# Side-chain swaps in a minibinder against a DUF4240 domain-containing protein

The target, a DUF4240 domain-containing protein from Pasteurellaceae: MWSIYKEDHSDLNFAIGCLYCDAINMDEFKSWIEMVVLNLKSEDIPMYIYDLLDFDGELYHISKLIGFDIINDLSESEEYSIYGIAYLRNNPIYECPIGKDKAIMVLDSNREVLERFKRFFPFVDIKFPR

The starting minibinder: SRLDRQVAEARRAIEAFRREHGDGQESIQRVALRYLAGAENGPTPEDRRYALAIFRALLQQLVQENQ

A model of the two together, with the target as the first chain:
């Protein structure tokens, strides 16, 4: 159900990308981890998933806790789209390479990113302005 | 209430685990105890049931790893 494994972790990378782009906060990231724990059989859950529930460090340390290198399969336009989500949520954004209007415009042309975001974080209320 | 009984049973289960296995997998035990506290003290029955469900998954993992 979730791609969260050393050899196949595109879903883990997406969730971390949302965290790095400030589209979600750490509590919301952990809520996604809770969903993973509830929805998979225990034999299918890597041990690092449980450690992430207890994580209380700086974001750049998260890869050490996971225990393998995370391959970023998100394109530049997909990352810009995630910044668009952060802007739509009015989240404080630490550093963004583009402005709000452009990020939202890129998100509008990549609506599959918004749909993926909603599947990961159904507990987040987000509406595209129209 | 049934929820109160289930939470009390959950508390007893992890206490029994700790008596038998000590502090093994301390990080998972610490997280499990945090969710158990949420099941005991959560603001709504829904929040308490959710915390209890997470706790049960964590306890199952503890038990599996210690046979």
């Amino acid at each position: 159900m979730w791609s969260i494994y050393k050899e196949d972790h595109s879903d883990l990378n997406f969730a971390i990308g949302c965290l790095y782009c400030d589209a979600i906060n750490m509590d919301e990231f952990k809520s996604w981890i809770e969903m993973v724990v509830l929805n998979l059989k225990s034999e299918d859950i890597p041990m690092y998933i449980y450690d992430l529930l207890d994580f209380d460090g700086e974001l750049y340390h998260i890869s050490k806790l996971i225990g393998f290198d995370i391959i970023n399969d998100l394109s530049e336009s997909e990352e810009y789209s995630i910044y668009g989500i952060a802007y739509l949520r009015n989240n404080p954004i630490y550093e963004c390479p583009i402005g709000k209007d452009k990020a939202i415009m890129v998100l509008d042309s990549n609506r599959e990113v918004l749909e993926r975001f909603k599947r990961f974080f159904p507990f987040v209320d987000i509406k595209f302005p129209r | 209430s049934r929820l109160d009984r289930q939470v009390a049973e959950a508390r007893r289960a992890i206490e029994a685990f700790r008596r038998e296995h000590g502090d093994g997998q301390e990080s998972i035990q610490r997280v499990a105890l945090r969710y158990l506290a949420g099941a005991e003290n959560g603001p709504t029955p829904e929040d308490r049931r959710y915390a209890l469900a997470i706790f049960r998954a964590l306890l199952q993992q503890l038990v599996q790893e210690n046979q």

Every structure and change in binding described here is a computed prediction, not a measurement.

## I54T

The first design puts threonine at Ile54, which sits on the binder's third helix against target Glu34 and Leu38. Predicted affinity decreases sharply. No reliable bound arrangement emerges, perhaps because a small, polar side chain covers this patch poorly.

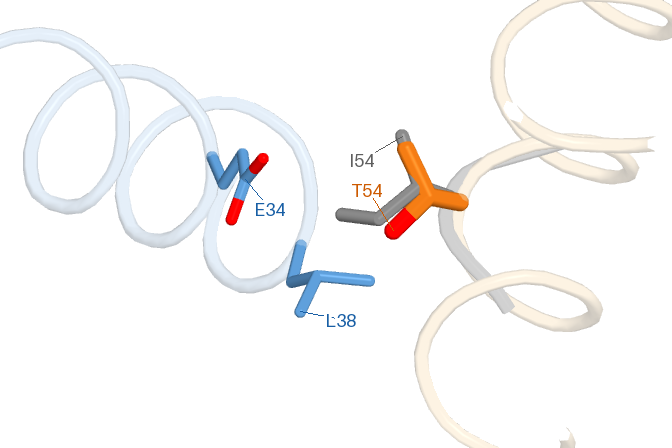
I54T overlaid on the earlier pose, with the old side chain gray, the new one orange, and target Glu34 and Leu38 blue. Here and below, any dashes link polar atoms that lie close in one sampled model; the text follows the consensus of the predictions, so the two can differ.

## L58V

One turn along, binder Leu58, which rests on target Tyr50, becomes valine. Again there is a large decrease in predicted affinity. The complex cannot be modelled with confidence; valine may be too short to reach the ring.

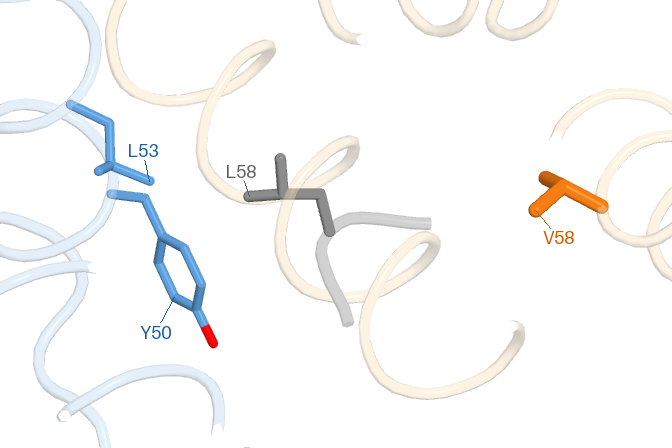
L58V overlaid on the earlier pose, beside target Tyr50 and Leu53.

## I54L

Leucine replaces binder Ile54, the neighbor of target Glu34 and Leu38. Predicted affinity increases greatly, making this the best design so far. Leu54 keeps both contacts and adds target Val37, while binder Ser27 gains a hydrogen bond to target Asp54. Branching farther from the backbone probably lets leucine fit the patch better.

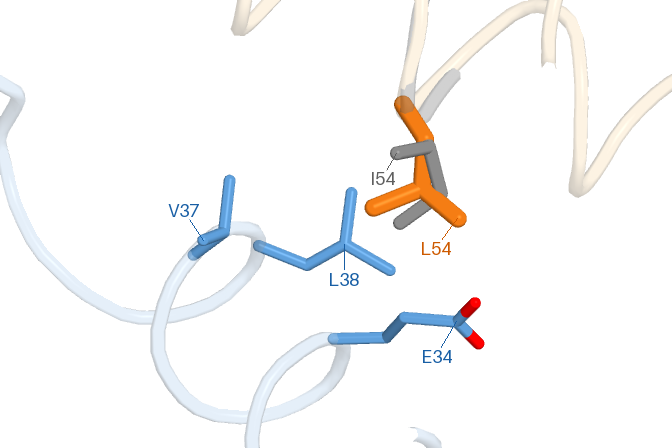
I54L with target Glu34, Val37 and Leu38.

## S27E

With Leu54 carried forward, Ser27 on the binder's second helix, hydrogen-bonded to target Asp54, becomes glutamate. This design shows a steep decrease in predicted affinity. Glu27 finds no lasting partner and is likely repelled by target Asp51 and Asp54.

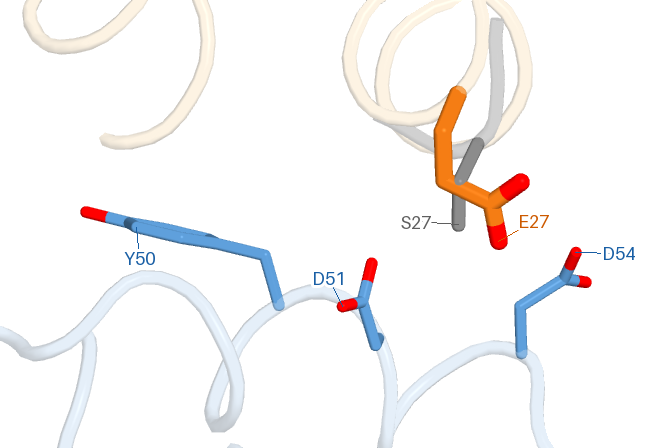
S27E near target Tyr50, Asp51 and Asp54.

## V31K/Y50K

Lysines replace binder Val31, which touches target Leu53 and Asp54, and binder Tyr50, which hydrogen-bonds to target Glu34 and lies against it and Leu38. Predicted affinity decreases markedly.

Lys31 stretches along target Tyr50, Asp51 and Leu53 and forms a salt bridge with Asp54, while Lys50 pairs with Glu34. Binder Leu58 gains target Leu53, but binder Ser27 and Arg30 lose their bonds to Asp54. The new charge pairs may not repay the displaced contacts, though neither swap can be blamed alone.

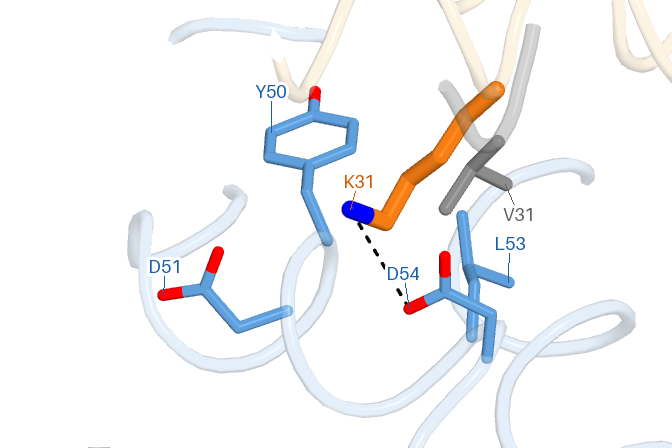
V31K among target Tyr50, Asp51, Leu53 and Asp54.

## Q60E

Binder Gln60, on the third helix, only grazes target Ser42 and is swapped for glutamate. Predicted affinity is essentially unchanged, and the swap is not kept. Glu60 is just as peripheral, which may be why its charge matters little.

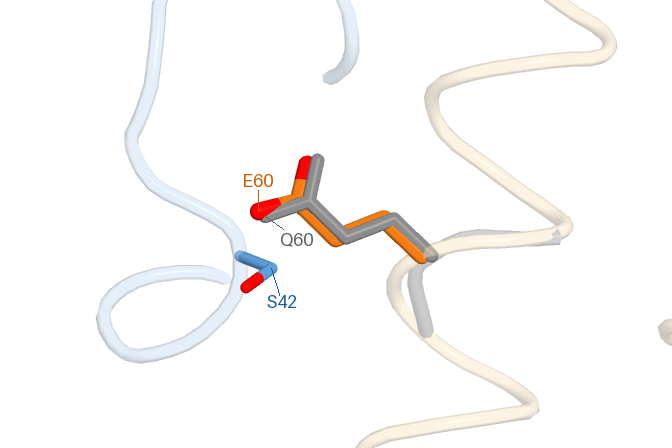
Q60E beside target Ser42.

## I28V

On the second helix, binder Ile28 leans on target Tyr50. Shortening it to valine leaves predicted affinity about level, so isoleucine stays. Val28 hardly reaches the ring, and binder Gln61 loses its hydrogen bond to that tyrosine, losses that appear tolerable here.

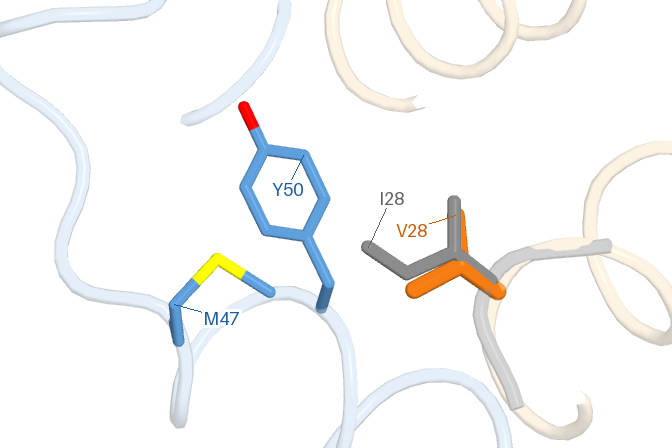
I28V with target Met47 and Tyr50.

## Y50R/L54I

Binder Tyr50, in contact with target Glu34 and Leu38, becomes arginine, while binder Leu54, touching those residues and Val37, reverts to isoleucine. Predicted affinity decreases strongly relative to the best design so far.

Arg50 forms a salt bridge with target Glu34 and a hydrogen bond to the backbone of target Ser31, and Ile54 retains leucine's partners. Binder Tyr35 gains target Leu53, but binder Ser27 and Ile28 lose target Asp54 and Tyr50, respectively. Undoing the favorable I54L probably contributes, suggesting that side-chain shape matters beyond simply reaching Val37.

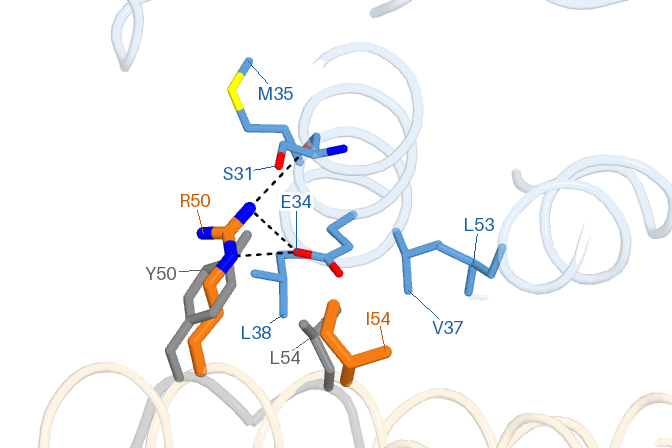
Y50R/L54I with target Ser31, Glu34, Val37 and Leu38 among the surrounding residues.

## S27V/E65L

Valine replaces binder Ser27, the hydrogen-bond partner of target Asp54, and leucine replaces binder Glu65, which skims target Met47 from the end of the third helix. The result is a large increase in predicted affinity, and both swaps join I54L in the best design so far.

Val27 nestles against target Tyr50 and Asp54, and Leu65 against Met47. Binder Gln61 also gains contact with target Ser42, including a hydrogen bond to its backbone. Added nonpolar contact is a plausible cause, but the share of each swap is unknown.

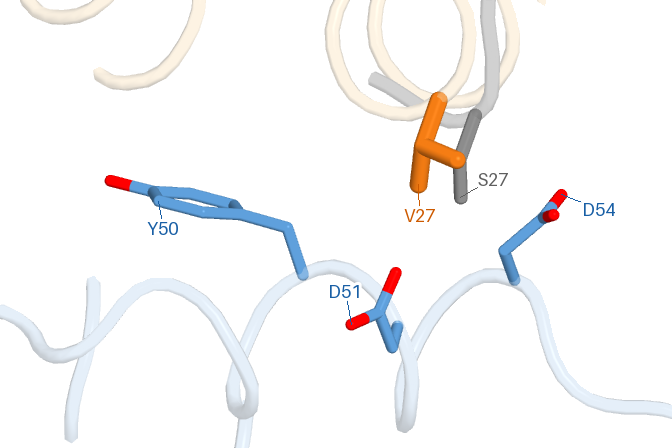
S27V with target Tyr50, Asp51 and Asp54.

## G24A

Gly24, in a binder loop with no persistent target contact, becomes alanine. Predicted affinity holds steady, and glycine is retained. Ala24 also stays clear of the target, so its methyl group seems to have nothing to offer.

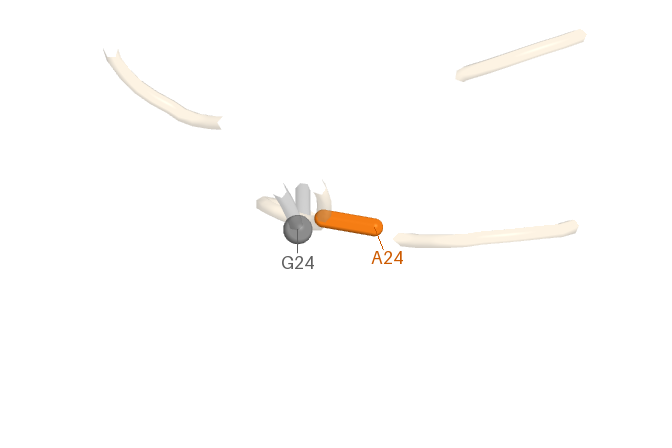
G24A, with no target residue near enough to draw.

## L58M

Methionine takes the place of binder Leu58 against target Tyr50. There is no appreciable change in predicted affinity, so leucine remains. Met58 keeps the tyrosine contact and also reaches target Val37; its flexible chain apparently fills the space about as well.

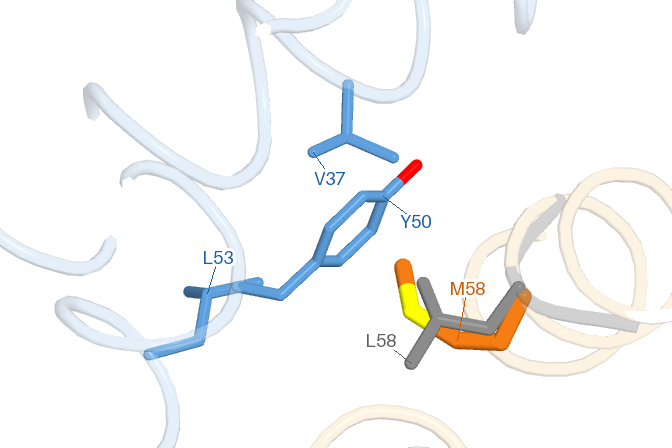
L58M with target Val37, Tyr50 and Leu53.

## I28L/L58F

Binder Ile28 and Leu58, both touching target Tyr50, become leucine and phenylalanine. Predicted affinity decreases substantially. Both still meet the tyrosine, and Phe58 adds target Val37 and Leu53, so the contacts do not explain the loss. A rigid ring may crowd the interface, or leucine may fit poorly at position 28.

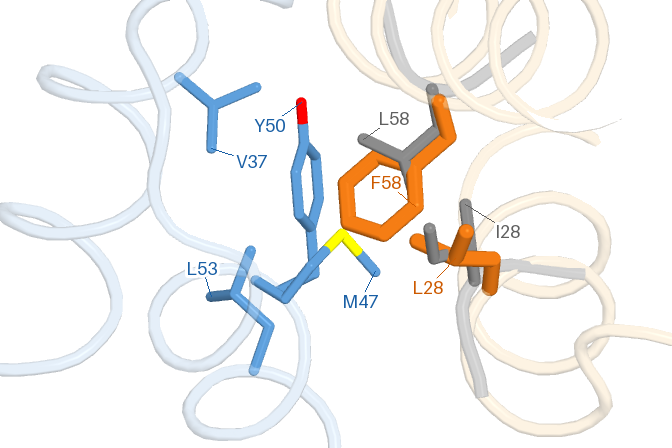
I28L/L58F with target Val37, Met47, Tyr50 and Leu53.

## I28V/L54V

This design places valine at binder Ile28, next to target Tyr50, and at binder Leu54, next to target Glu34, Val37 and Leu38. A steep decrease in predicted affinity follows, with no dependable model of the complex. Since I28V alone is neutral in an earlier design, shortening Leu54 is the likelier cause, although the swaps may compound each other.

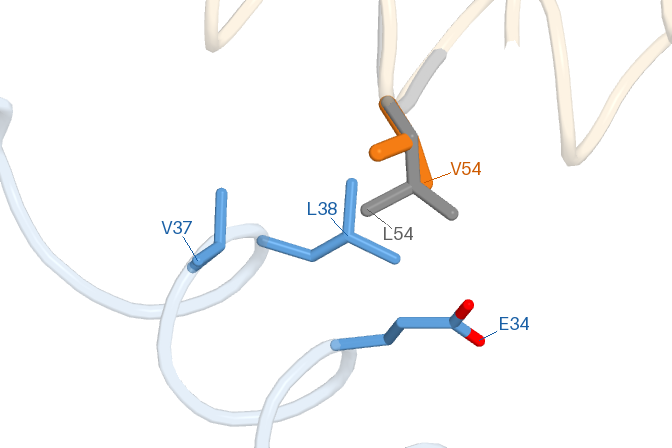
L54V overlaid on the earlier pose, with target Glu34, Val37 and Leu38.

## Q61M

Binder Gln61 touches target Ser42 and Tyr50 and hydrogen-bonds to both. With methionine in its place, predicted affinity decreases. Met61 keeps these neighbors without the hydrogen bonds, and binder Val27 slips off target Tyr50. The polar amide seems to supply something that bulk alone cannot.

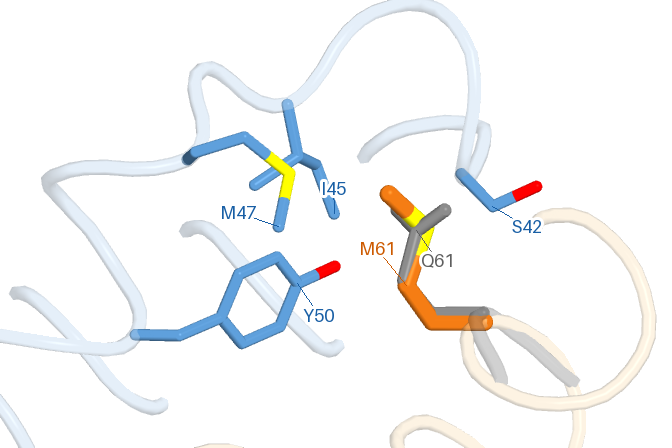
Q61M with target Ser42, Ile45, Met47 and Tyr50.

## Y50S

Serine replaces binder Tyr50, whose ring covers target Glu34 and Leu38 and which also hydrogen-bonds to that glutamate. Predicted affinity decreases. Ser50 makes no sustained target contact, presumably because its hydroxyl sits too close to the binder's backbone.

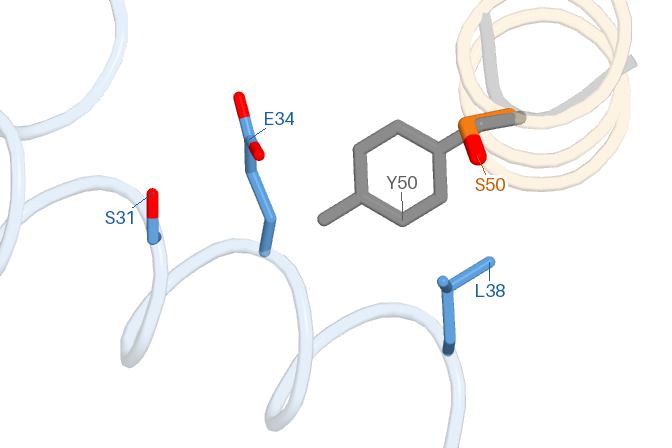
Y50S near target Ser31, Glu34 and Leu38.

## Y50N

The same binder tyrosine, facing target Glu34 and Leu38, becomes asparagine. This swap also decreases predicted affinity. Asn50 fails to engage the target, suggesting that a hydrogen-bonding group is of little use here without tyrosine's reach and surface.

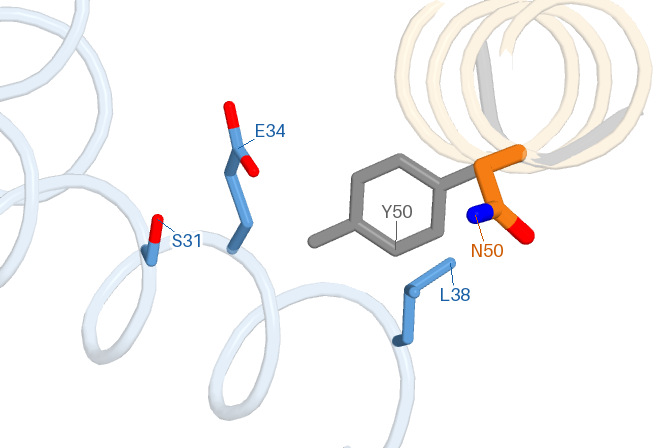
Y50N near target Ser31, Glu34 and Leu38.

## I28M

Binder Ile28, lying against target Tyr50, is swapped for methionine. The design shows a decrease in predicted affinity. Met28 still touches the ring, but binder Val27 no longer does, so the longer chain may disturb its neighbor's fit.

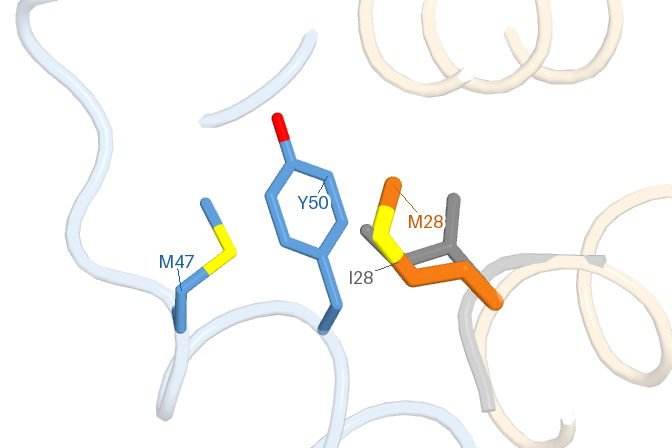
I28M with target Met47 and Tyr50.

## R2E

Arg2, on the binder's first helix, has no stable contact with the target and becomes glutamate. Predicted affinity increases, and this becomes the best design so far. Glu2 has no target partner either, so contacts do not account for the gain. A negative charge near the helix's amino terminus might stabilize the binder's fold.

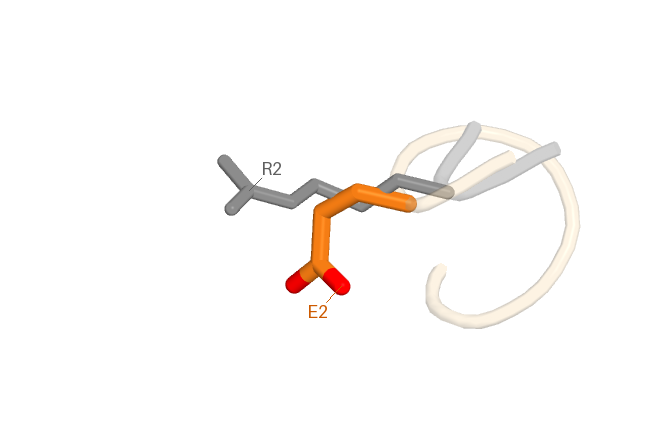
R2E, with no target residue close enough to show.

## R30N

On the second helix, binder Arg30 forms a salt bridge with target Asp54. Swapping it for asparagine leaves predicted affinity much the same, and arginine stays. Asn30 only brushes Asp54, but binder Arg34 gains a hydrogen bond to the backbone of target Leu53, which may compensate.

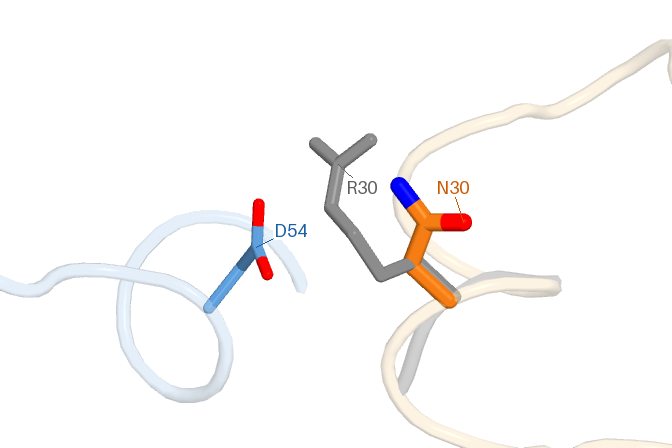
R30N beside target Asp54.

## R2E/S27V/I54L/E65L

The best design overall carries these four swaps. Its predicted affinity is far higher than that of the start, and its interface is modelled with confidence.

Its sequence: SELDRQVAEARRAIEAFRREHGDGQEVIQRVALRYLAGAENGPTPEDRRYALALFRALLQQLVQLNQ

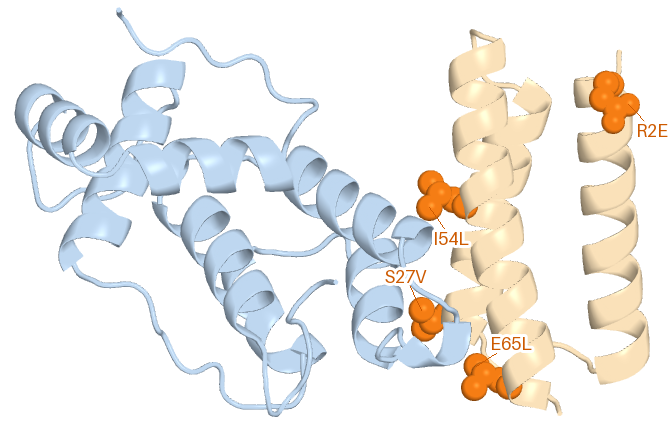
The whole final complex, with the target pale blue, the binder pale orange, and side chains that differ from the start as orange spheres.

## What this target wants from a binder

The predictions favor two helices presenting well-fitted nonpolar side chains, bordered by polar contacts. At target Glu34, Val37 and Leu38, they prefer leucine at binder position 54 over the beta-branched residues tried. They also favor tyrosine at binder position 50, which joins binder Tyr35 in hydrogen-bonding to Glu34.

Around target Tyr50, the favored binder residues are isoleucine or valine at 28, leucine or methionine at 58, and glutamine at 61. Binder Val27 and Leu65, tested only together, extend the nonpolar contact across target Tyr50 and Met47. Binder Val31 covers target Leu53 and Asp54, while binder Arg30 and Arg34 pair with that aspartate, though Arg30 appears replaceable. Away from the interface, glutamate is favored at binder position 2.

The predictions argue against short side chains at binder positions 50, 54 and 58, glutamate at 27, and methionine at 28 or 61. They also disfavor the combinations that put positive charges at 31 or 50, or phenylalanine at 58, even though these add salt bridges or nonpolar contacts.